# Side-chain changes in an antibody Fv designed against Prp

The target is the ribosomal processing cysteine protease Prp. The site addressed here spans two helical segments and their adjoining loops, and combines acidic side chains, exposed backbone and a small hydrophobic patch.

Target sequence: MIKAIFHRDEHGDIVSFSLTGHADAGKTGKDIVCAAVSAVSIGAVNGIEGLAGFEPDVIADEVHGGHLQMAIKTAITGEQLHISQILLENLLLELQSIQDQYPDRLTITTKQLEQN

Starting Fv: VH: EVQLVQSGAEVKKPGSSVKVSCKASGYTFSRSYISWVRQAPGQGLEWMGEIRPSRGFIYYAQKFQGRVTITADESTSTAYMELSSLRSEDTAVYYCARNLEGDRTVLAYWGQGTLVTVSS VL: NFMLTQPHSVSESPGKTVTISCTRSSGSIRSIDVQWYQQRPGSAPTTVIYRNTERLSGVPDRFSGSIDSSSNSASLTISGLKTEDEADYYCQSFDFSSRVHVFGGGTKLTVL

Predicted complex (target, then binder):
Amino acid sequence: MIKAIFHRDEHGDIVSFSLTGHADAGKTGKDIVCAAVSAVSIGAVNGIEGLAGFEPDVIADEVHGGHLQMAIKTAITGEQLHISQILLENLLLELQSIQDQYPDRLTITTKQLEQN
Amino acid sequence: EVQLVQSGAEVKKPGSSVKVSCKASGYTFSRSYISWVRQAPGQGLEWMGEIRPSRGFIYYAQKFQGRVTITADESTSTAYMELSSLRSEDTAVYYCARNLEGDRTVLAYWGQGTLVTVSS
Amino acid sequence: NFMLTQPHSVSESPGKTVTISCTRSSGSIRSIDVQWYQQRPGSAPTTVIYRNTERLSGVPDRFSGSIDSSSNSASLTISGLKTEDEADYYCQSFDFSSRVHVFGGGTKLTVL
């Protein structure tokens, strides 16, 4: 089971997400869900860097896998913020699409930060 | 202590090429964006293009497409700009500039400049 | 896909305040960040202001940046003018749609 958690601030902007766990790695076909989740999540991080033009804070477990965390901790405004939100909202939509096809493999939770 | 050190001045004939180097220090080269900006005598700053070495992404201003080639060598932390089919109007000081750490939109640090003179 | 327009020259006396404008041709000034560079004669440009208002380390606080939505422009303001401030000043922004850097034409500041 892959667990995706998104945090939104008081303005509704996505300020972080985390992905933990594995889709049942011992069975034929389960790598499809891990591959899809990895592609869309890494793609969003790379898109923020290349298109929004700033580097988000990223933590990943390259040795064991099954962990990716991204946060926007740098004060950004204007078009950098706008582009980053489009990419992060798209990531959420793509993960929801994966969840619709593989409901036993992926859970998605959205949490709101209590205050700034 | 970010430093960008460029190669020395060059005198070139029309129709030839020039390759200017820019050695970066005090910063992780692979995660930087290195831009090239030129300034003809008495003129303003003109952006030519940039490279992100770690991803091989290269961006050129439309005016220079087909004549400029920007490359990087991560092992030496050096970026290069090569301009071909030189004309007299290419006489300029050529600068390299590096982004503010973590923000490609800000050209924070500049090399000393390289004068390229194109004359017959 | 926009241009940044600066006045060709400005002048002011030592001790006074000068403002240099940078006007965006199309699209909102609020949707980009404006940088400011100082270039003294015979020298490479140096960064003064980034992200509209932030001073790079070592830049005196008499240099400040601002934006104004009504005129669709950014401004560099230099208070307490010194003769050493005599230089060319350039504004710059990133065009996110084409992923290129855009420079203004430059402003020559003369300090009497």

None of these binders has been made or assayed, and all structures and binding effects are predictions. Binder residues carry the prefix HC (heavy chain) or LC (light chain), and unprefixed residues belong to Prp. Numbering is sequential along each chain.

In the starting model, HC Arg31, HC Arg52 and HC Arg55 form salt bridges in the acidic region around Glu49 and Glu55. CDR-H3 hydrogen-bonds to the target backbone, and CDR-L3 covers the hydrophobic patch. Each step is compared with the working design, the best variant up to that point.

## Step 1: HC R55Y and LC R99I

HC R55Y with LC R99I sharply reduces predicted binding. Beforehand, HC Arg55 hydrogen-bonds to Asn46 and pairs with Glu49, while LC Arg99 rests against Leu51. The variant cannot be placed reliably. Losing the charge opposite Glu49 may contribute, but the two changes are not separated.

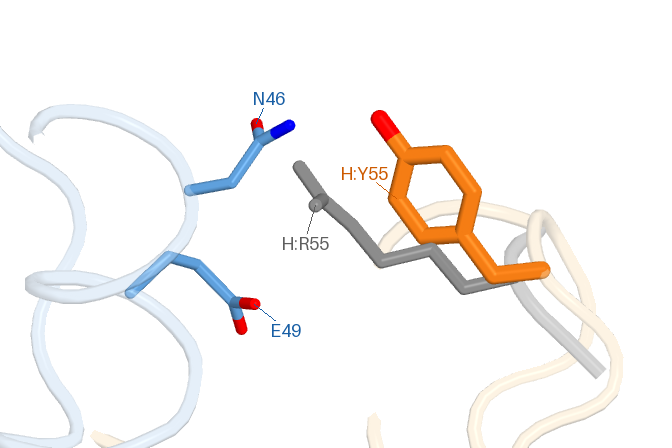
HC R55Y overlaid on the earlier pose, with the old side chain gray, the new one orange, and target residues Asn46 and Glu49 blue. The close-ups each come from a single predicted structure, whose polar contacts are dashed; only those that persist from model to model count as bonds in the text.

## Step 2: HC A108D and LC I32A

HC A108D with LC I32A improves predicted binding, and both enter the working design. HC position 108 has no stable target contact before or after, and LC Ala32 only grazes Thr77. The gains lie elsewhere: HC Phe57 settles against Asn46 and Glu49, and the LC Ser31 backbone hydrogen-bonds to Thr77. HC Arg52 loses its packing on Glu49 but keeps its salt bridges. This suggests an indirect adjustment of the loops, attributable to neither change alone.

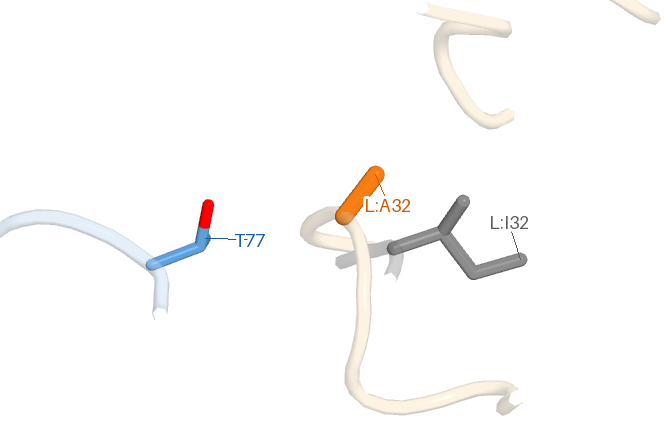
LC I32A with target Thr77.

## Step 3: HC R31K and HC Y33P

Predicted affinity decreases with HC R31K and HC Y33P. HC Arg31 forms a salt bridge with Glu55, and HC Tyr33 both packs against Glu49 and hydrogen-bonds to it. Neither replacement holds a contact. Lysine may fall short of the carboxylate, and proline has neither the aromatic ring nor the hydroxyl.

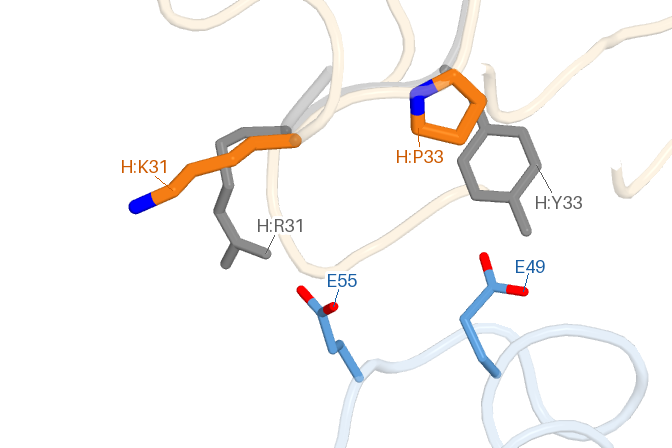
HC R31K and HC Y33P with target Glu49 and Glu55.

## Step 4: LC R30Q

LC R30Q leaves predicted binding essentially unchanged and is not kept. Arginine brushes Thr77, and glutamine brushes Thr77 and Gly78, so the charge at this peripheral position seems to matter little.

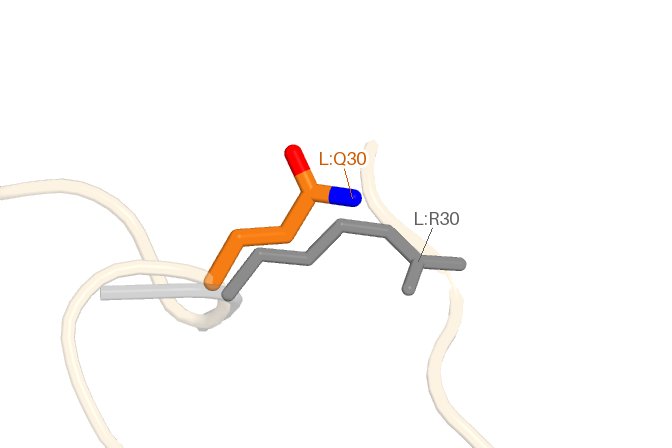
LC R30Q, with no target residue near enough to draw.

## Step 5: HC D103Y and LC F96Y

Combining HC D103Y and LC F96Y is computed to be strongly unfavorable. HC Asp103 lightly touches Gly53, Phe54 and Gln80, whereas LC Phe96 nestles among Ala52, Glu79, Gln80 and Ile83. No dependable complex emerges for the variant. An added hydroxyl may suit that snug patch poorly, or the new ring may crowd CDR-H3.

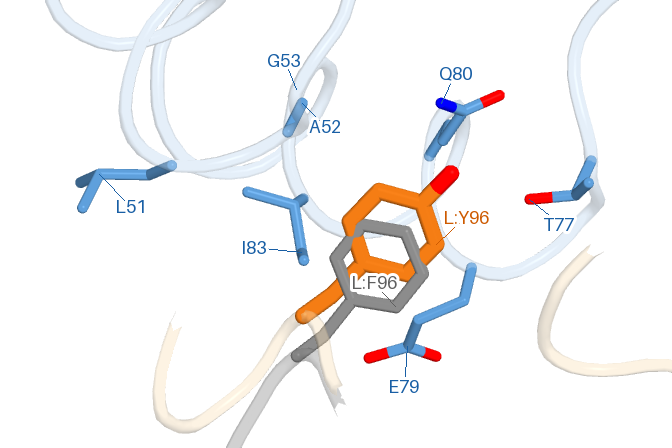
LC F96Y overlaid on the earlier pose, among target residues including Ala52, Glu79, Gln80 and Ile83.

## Step 6: HC R52Y and LC S31Y

With HC R52Y and LC S31Y, predicted affinity decreases steeply. HC Arg52 bridges both Glu49 and Glu55, a charge pairing that tyrosine cannot supply. LC Ser31 binds Thr77 through its backbone, whose position a bulky ring might disturb. Both explanations are tentative because the variant's placement is uncertain.

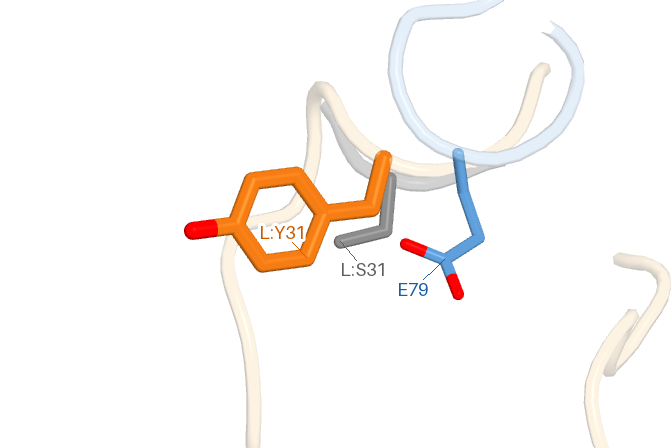
LC S31Y overlaid on the earlier pose, near target Glu79.

## Step 7: HC F57L and HC G102Y

The variant carrying HC F57L and HC G102Y is far inferior by the score. In the working design, HC Phe57 lies across Asn46 and Glu49, and HC Gly102 shares a backbone hydrogen bond with Glu55. Leucine may cover less surface, or tyrosine may distort CDR-H3, but there is no trustworthy pose to distinguish these possibilities.

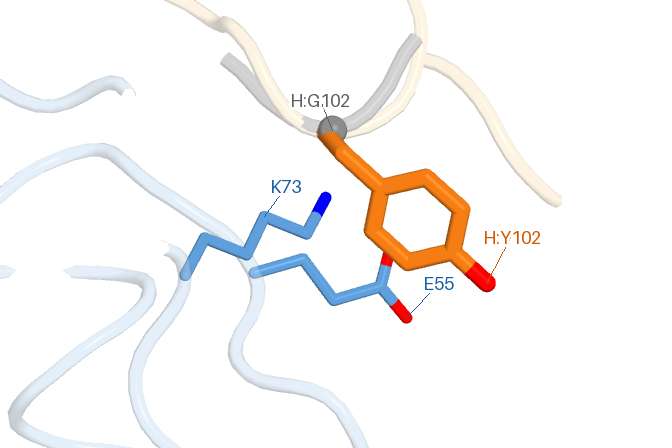
HC G102Y overlaid on the earlier pose, near target Glu55 and Lys73.

## Step 8: HC R55Y and LC D33S

Predicted binding is reduced when HC R55Y accompanies LC D33S. HC Tyr55 only skims Glu49, giving up the arginine's salt bridge and its hydrogen bond to Asn46. HC Tyr33 and HC Phe57 also lose their hold on Glu49. LC Ser33 touches Thr77 as faintly as aspartate does, so the heavy-chain losses are the likelier cause.

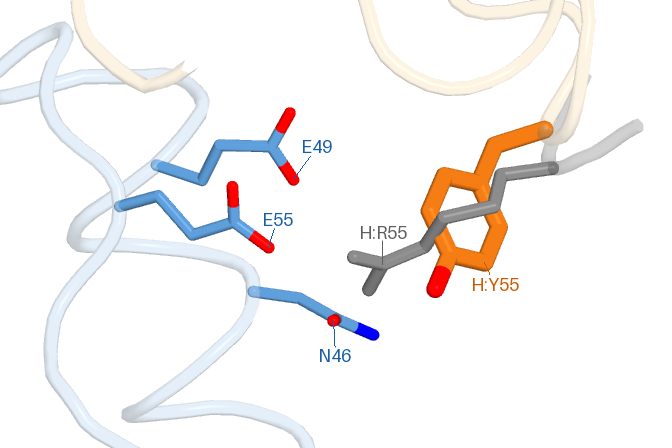
HC R55Y with target Asn46, Glu49 and Glu55.

## Step 9: HC G102K

HC G102K is computed to be roughly neutral, and glycine stays. Lysine preserves the backbone hydrogen bond with Glu55 and adds packing against that residue. The position evidently has room for a long, flexible side chain, although the extra contact brings no clear benefit.

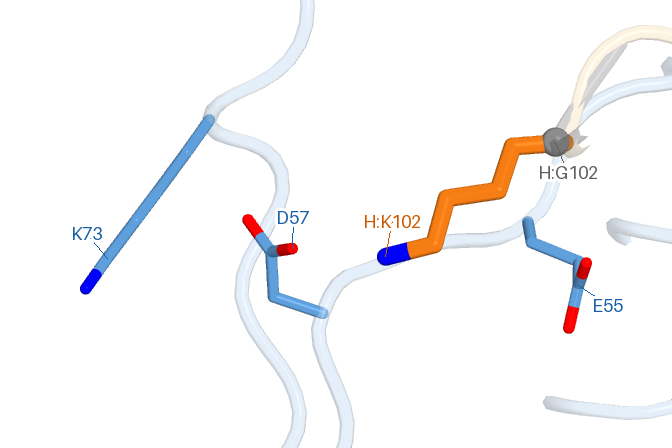
HC G102K with target Glu55, Asp57 and Lys73.

## Step 10: HC Y59I and HC T105N

Together, HC Y59I and HC T105N greatly reduce predicted binding. HC Tyr59 makes only marginal contact with Gly50, and HC Thr105 sits against Gly53. The variant has no well-defined binding mode, and these modest contacts do not explain so large a loss.

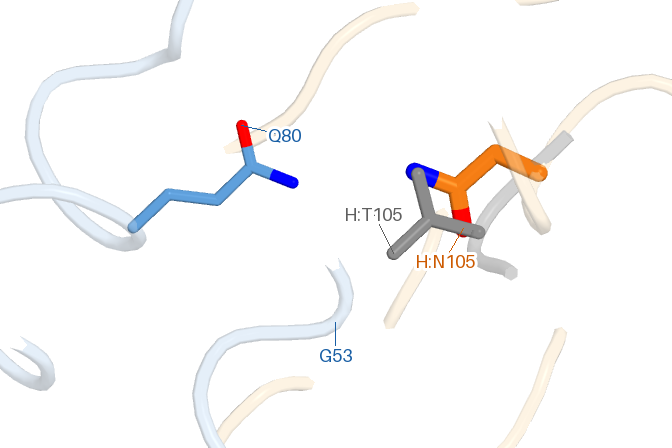
HC T105N overlaid on the earlier pose, near target Gly53 and Gln80.

## Step 11: HC Y59H

On its own, HC Y59H is computed to be highly unfavorable. Histidine loses the faint contact with Gly50, which seems too little to account for the result. The tyrosine may instead support neighboring binder loops.

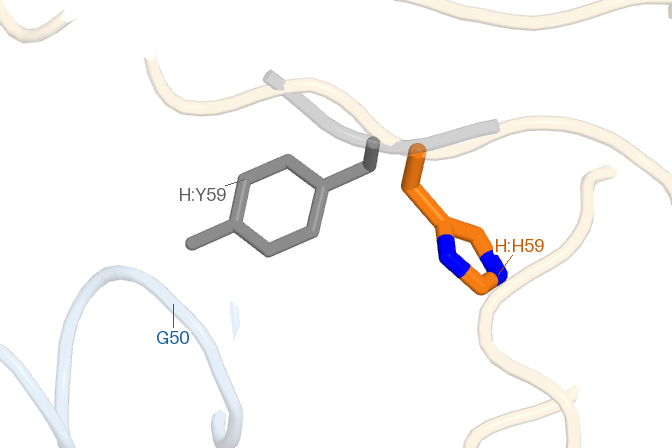
HC Y59H with target Gly50.

## Step 12: LC D33F

Predicted affinity increases with LC D33F, which joins the working design. Where aspartate scarcely reaches Thr77, phenylalanine packs against both Ile76 and Thr77. LC Arg51 also gains a hydrogen bond to the Ala75 backbone. A broad nonpolar ring probably suits this loop better than a short carboxylate, which is costly to remove from water.

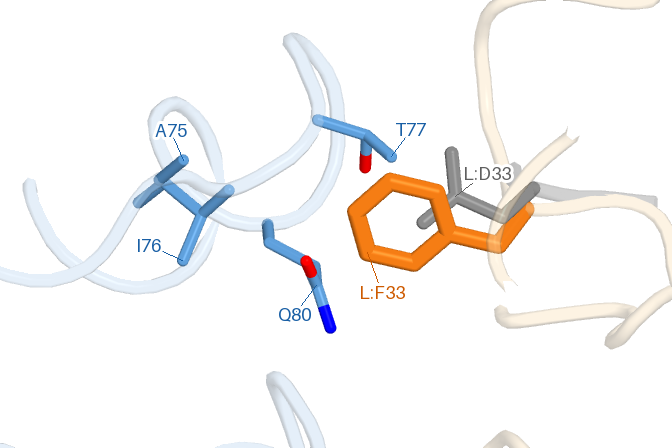
LC D33F with target Ala75, Ile76, Thr77 and Gln80.

## Step 13: LC R30G and LC V100S

After LC R30G and LC V100S, predicted binding is about the same, and neither is retained. LC position 30 keeps its glancing contact with Thr77 and Gly78, while LC position 100 has no persistent target contact in either form. Both side chains appear dispensable.

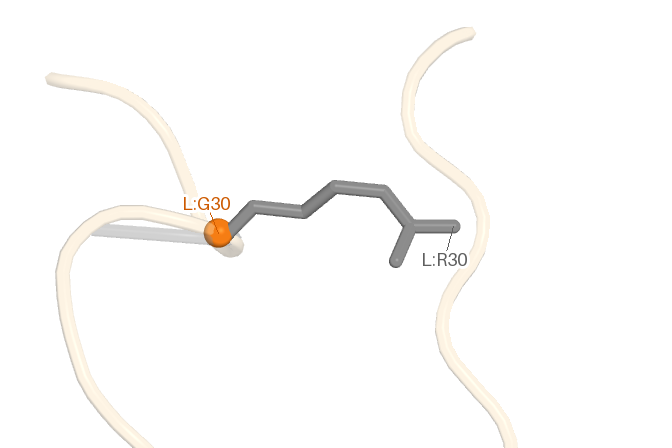
LC R30G, with no target residue within drawing range.

## Step 14: HC R52D and LC S31D

Introducing HC R52D and LC S31D decreases predicted affinity. HC Asp52 replaces two salt bridges with a negative charge beside Glu49. LC Asp31 keeps the backbone bond to Thr77 but presses against the similarly charged Glu79. The bridge from HC Arg31 to Glu55 and the packing of HC Phe57 on Glu49 also vanish, although HC Arg55 gains packing on Glu49. Repulsion at either or both new aspartates is a plausible cause.

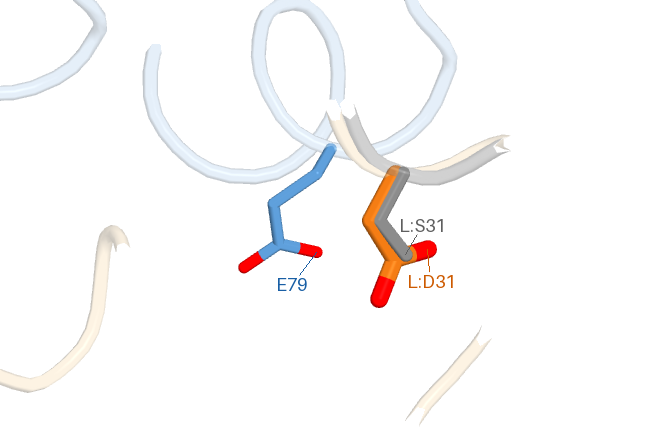
LC S31D with target Glu79.

## Step 15: HC T105N and LC S31Y

Pairing HC T105N with LC S31Y gives a design that is markedly inferior by the score. In the working design, HC Thr105 lightly contacts Ala52, Gly53 and Gln80, and the LC Ser31 backbone binds Thr77. The variant yields no reliable pose. Each change has also appeared in another poor pair, but neither is isolated.

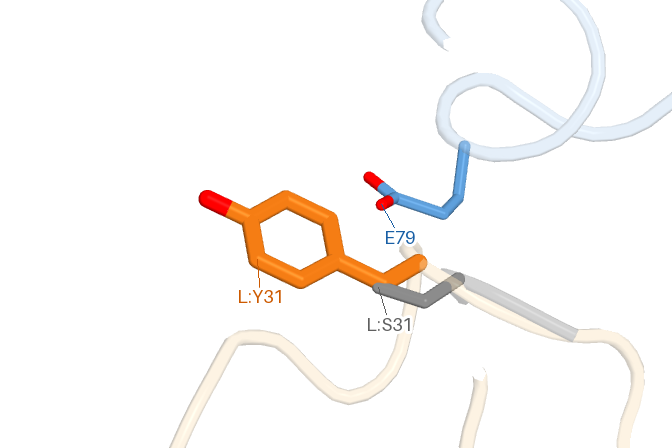
LC S31Y with target Glu79.

## Step 16: HC Y59H and LC F33L

Predicted binding is much reduced by HC Y59H with LC F33L. HC His59 again loses Gly50, LC Leu33 keeps Thr77 but not Ile76, and the salt bridge from HC Arg31 to Glu55 disappears. Because HC Y59H alone causes a large loss in step 11, the cost of the leucine remains unclear.

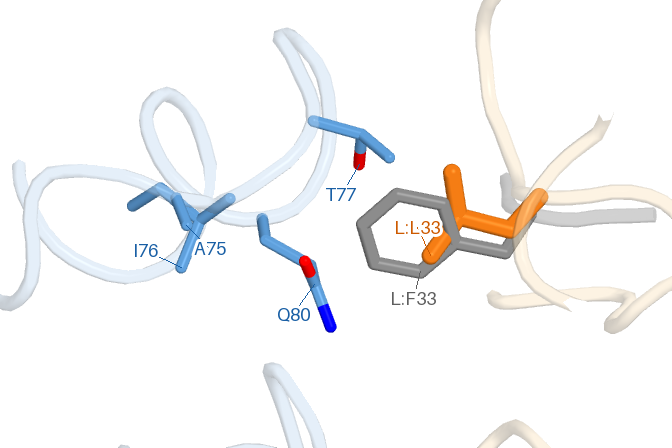
LC F33L with target Ala75, Ile76, Thr77 and Gln80.

## Step 17: HC G102R and LC F33P

HC G102R with LC F33P is computed to be very unfavorable. HC Arg102 keeps the backbone bond with Glu55, adds packing and another hydrogen bond there, and forms a salt bridge with Asp57. LC Pro33 retains Thr77 but loses Ile76. Since lysine is tolerated at HC position 102, suspicion falls on the proline, which may also reshape CDR-L1, though the pair does not establish this.

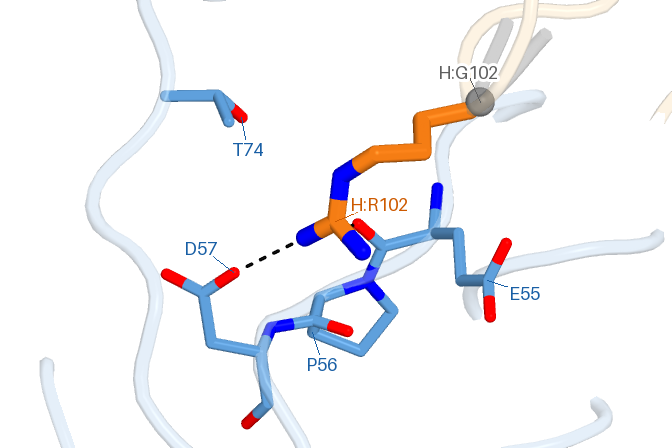
HC G102R with target Glu55, Pro56, Asp57 and Thr74.

## The best design and what Prp favors

The best design is that of step 12, carrying HC A108D, LC I32A and LC D33F. Its predicted binding is greatly improved over the start, and its interface is modelled with moderate confidence.

Final Fv: VH: EVQLVQSGAEVKKPGSSVKVSCKASGYTFSRSYISWVRQAPGQGLEWMGEIRPSRGFIYYAQKFQGRVTITADESTSTAYMELSSLRSEDTAVYYCARNLEGDRTVLDYWGQGTLVTVSS VL: NFMLTQPHSVSESPGKTVTISCTRSSGSIRSAFVQWYQQRPGSAPTTVIYRNTERLSGVPDRFSGSIDSSSNSASLTISGLKTEDEADYYCQSFDFSSRVHVFGGGTKLTVL

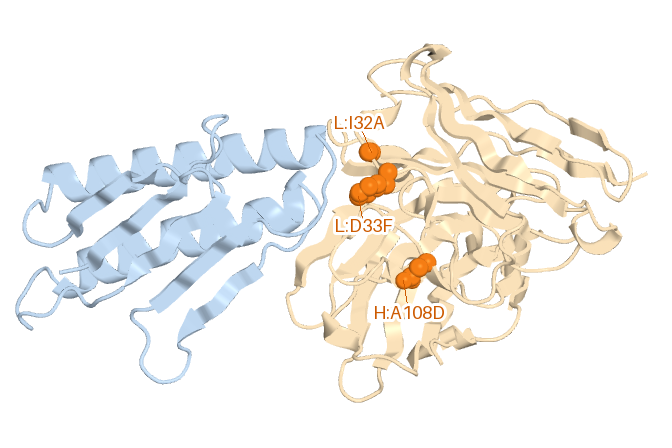
The final complex, with Prp pale blue, the binder pale orange, and side chains that differ from the start as orange spheres.

Around Asn46, Glu49 and Glu55, the predictions favor arginines at HC positions 31, 52 and 55, supported by a hydrogen bond from HC Tyr33 and packing from HC Phe57. HC Gly102 and HC Arg104 pair with the backbone of Glu55 and Gly53, respectively, and HC Arg104 also binds the Gly50 backbone. Tyrosine is preferred at HC position 59 despite its slight contact.

On the light chain, the models favor phenylalanine at position 96 against Ala52, Glu79, Gln80 and Ile83, and at position 33 against Ile76 and Thr77. LC Arg99 covers Leu51, while the small LC Ser31 and the longer LC Arg51 hydrogen-bond to the loop from Ala75 to Thr77.

The predictions argue against placing acids near Glu49 or Glu79, removing the salt-bridging arginines, and replacing contacting aromatic rings with proline, although this evidence comes from paired changes. Extra contacts alone, as at HC position 102, do not ensure better predicted binding.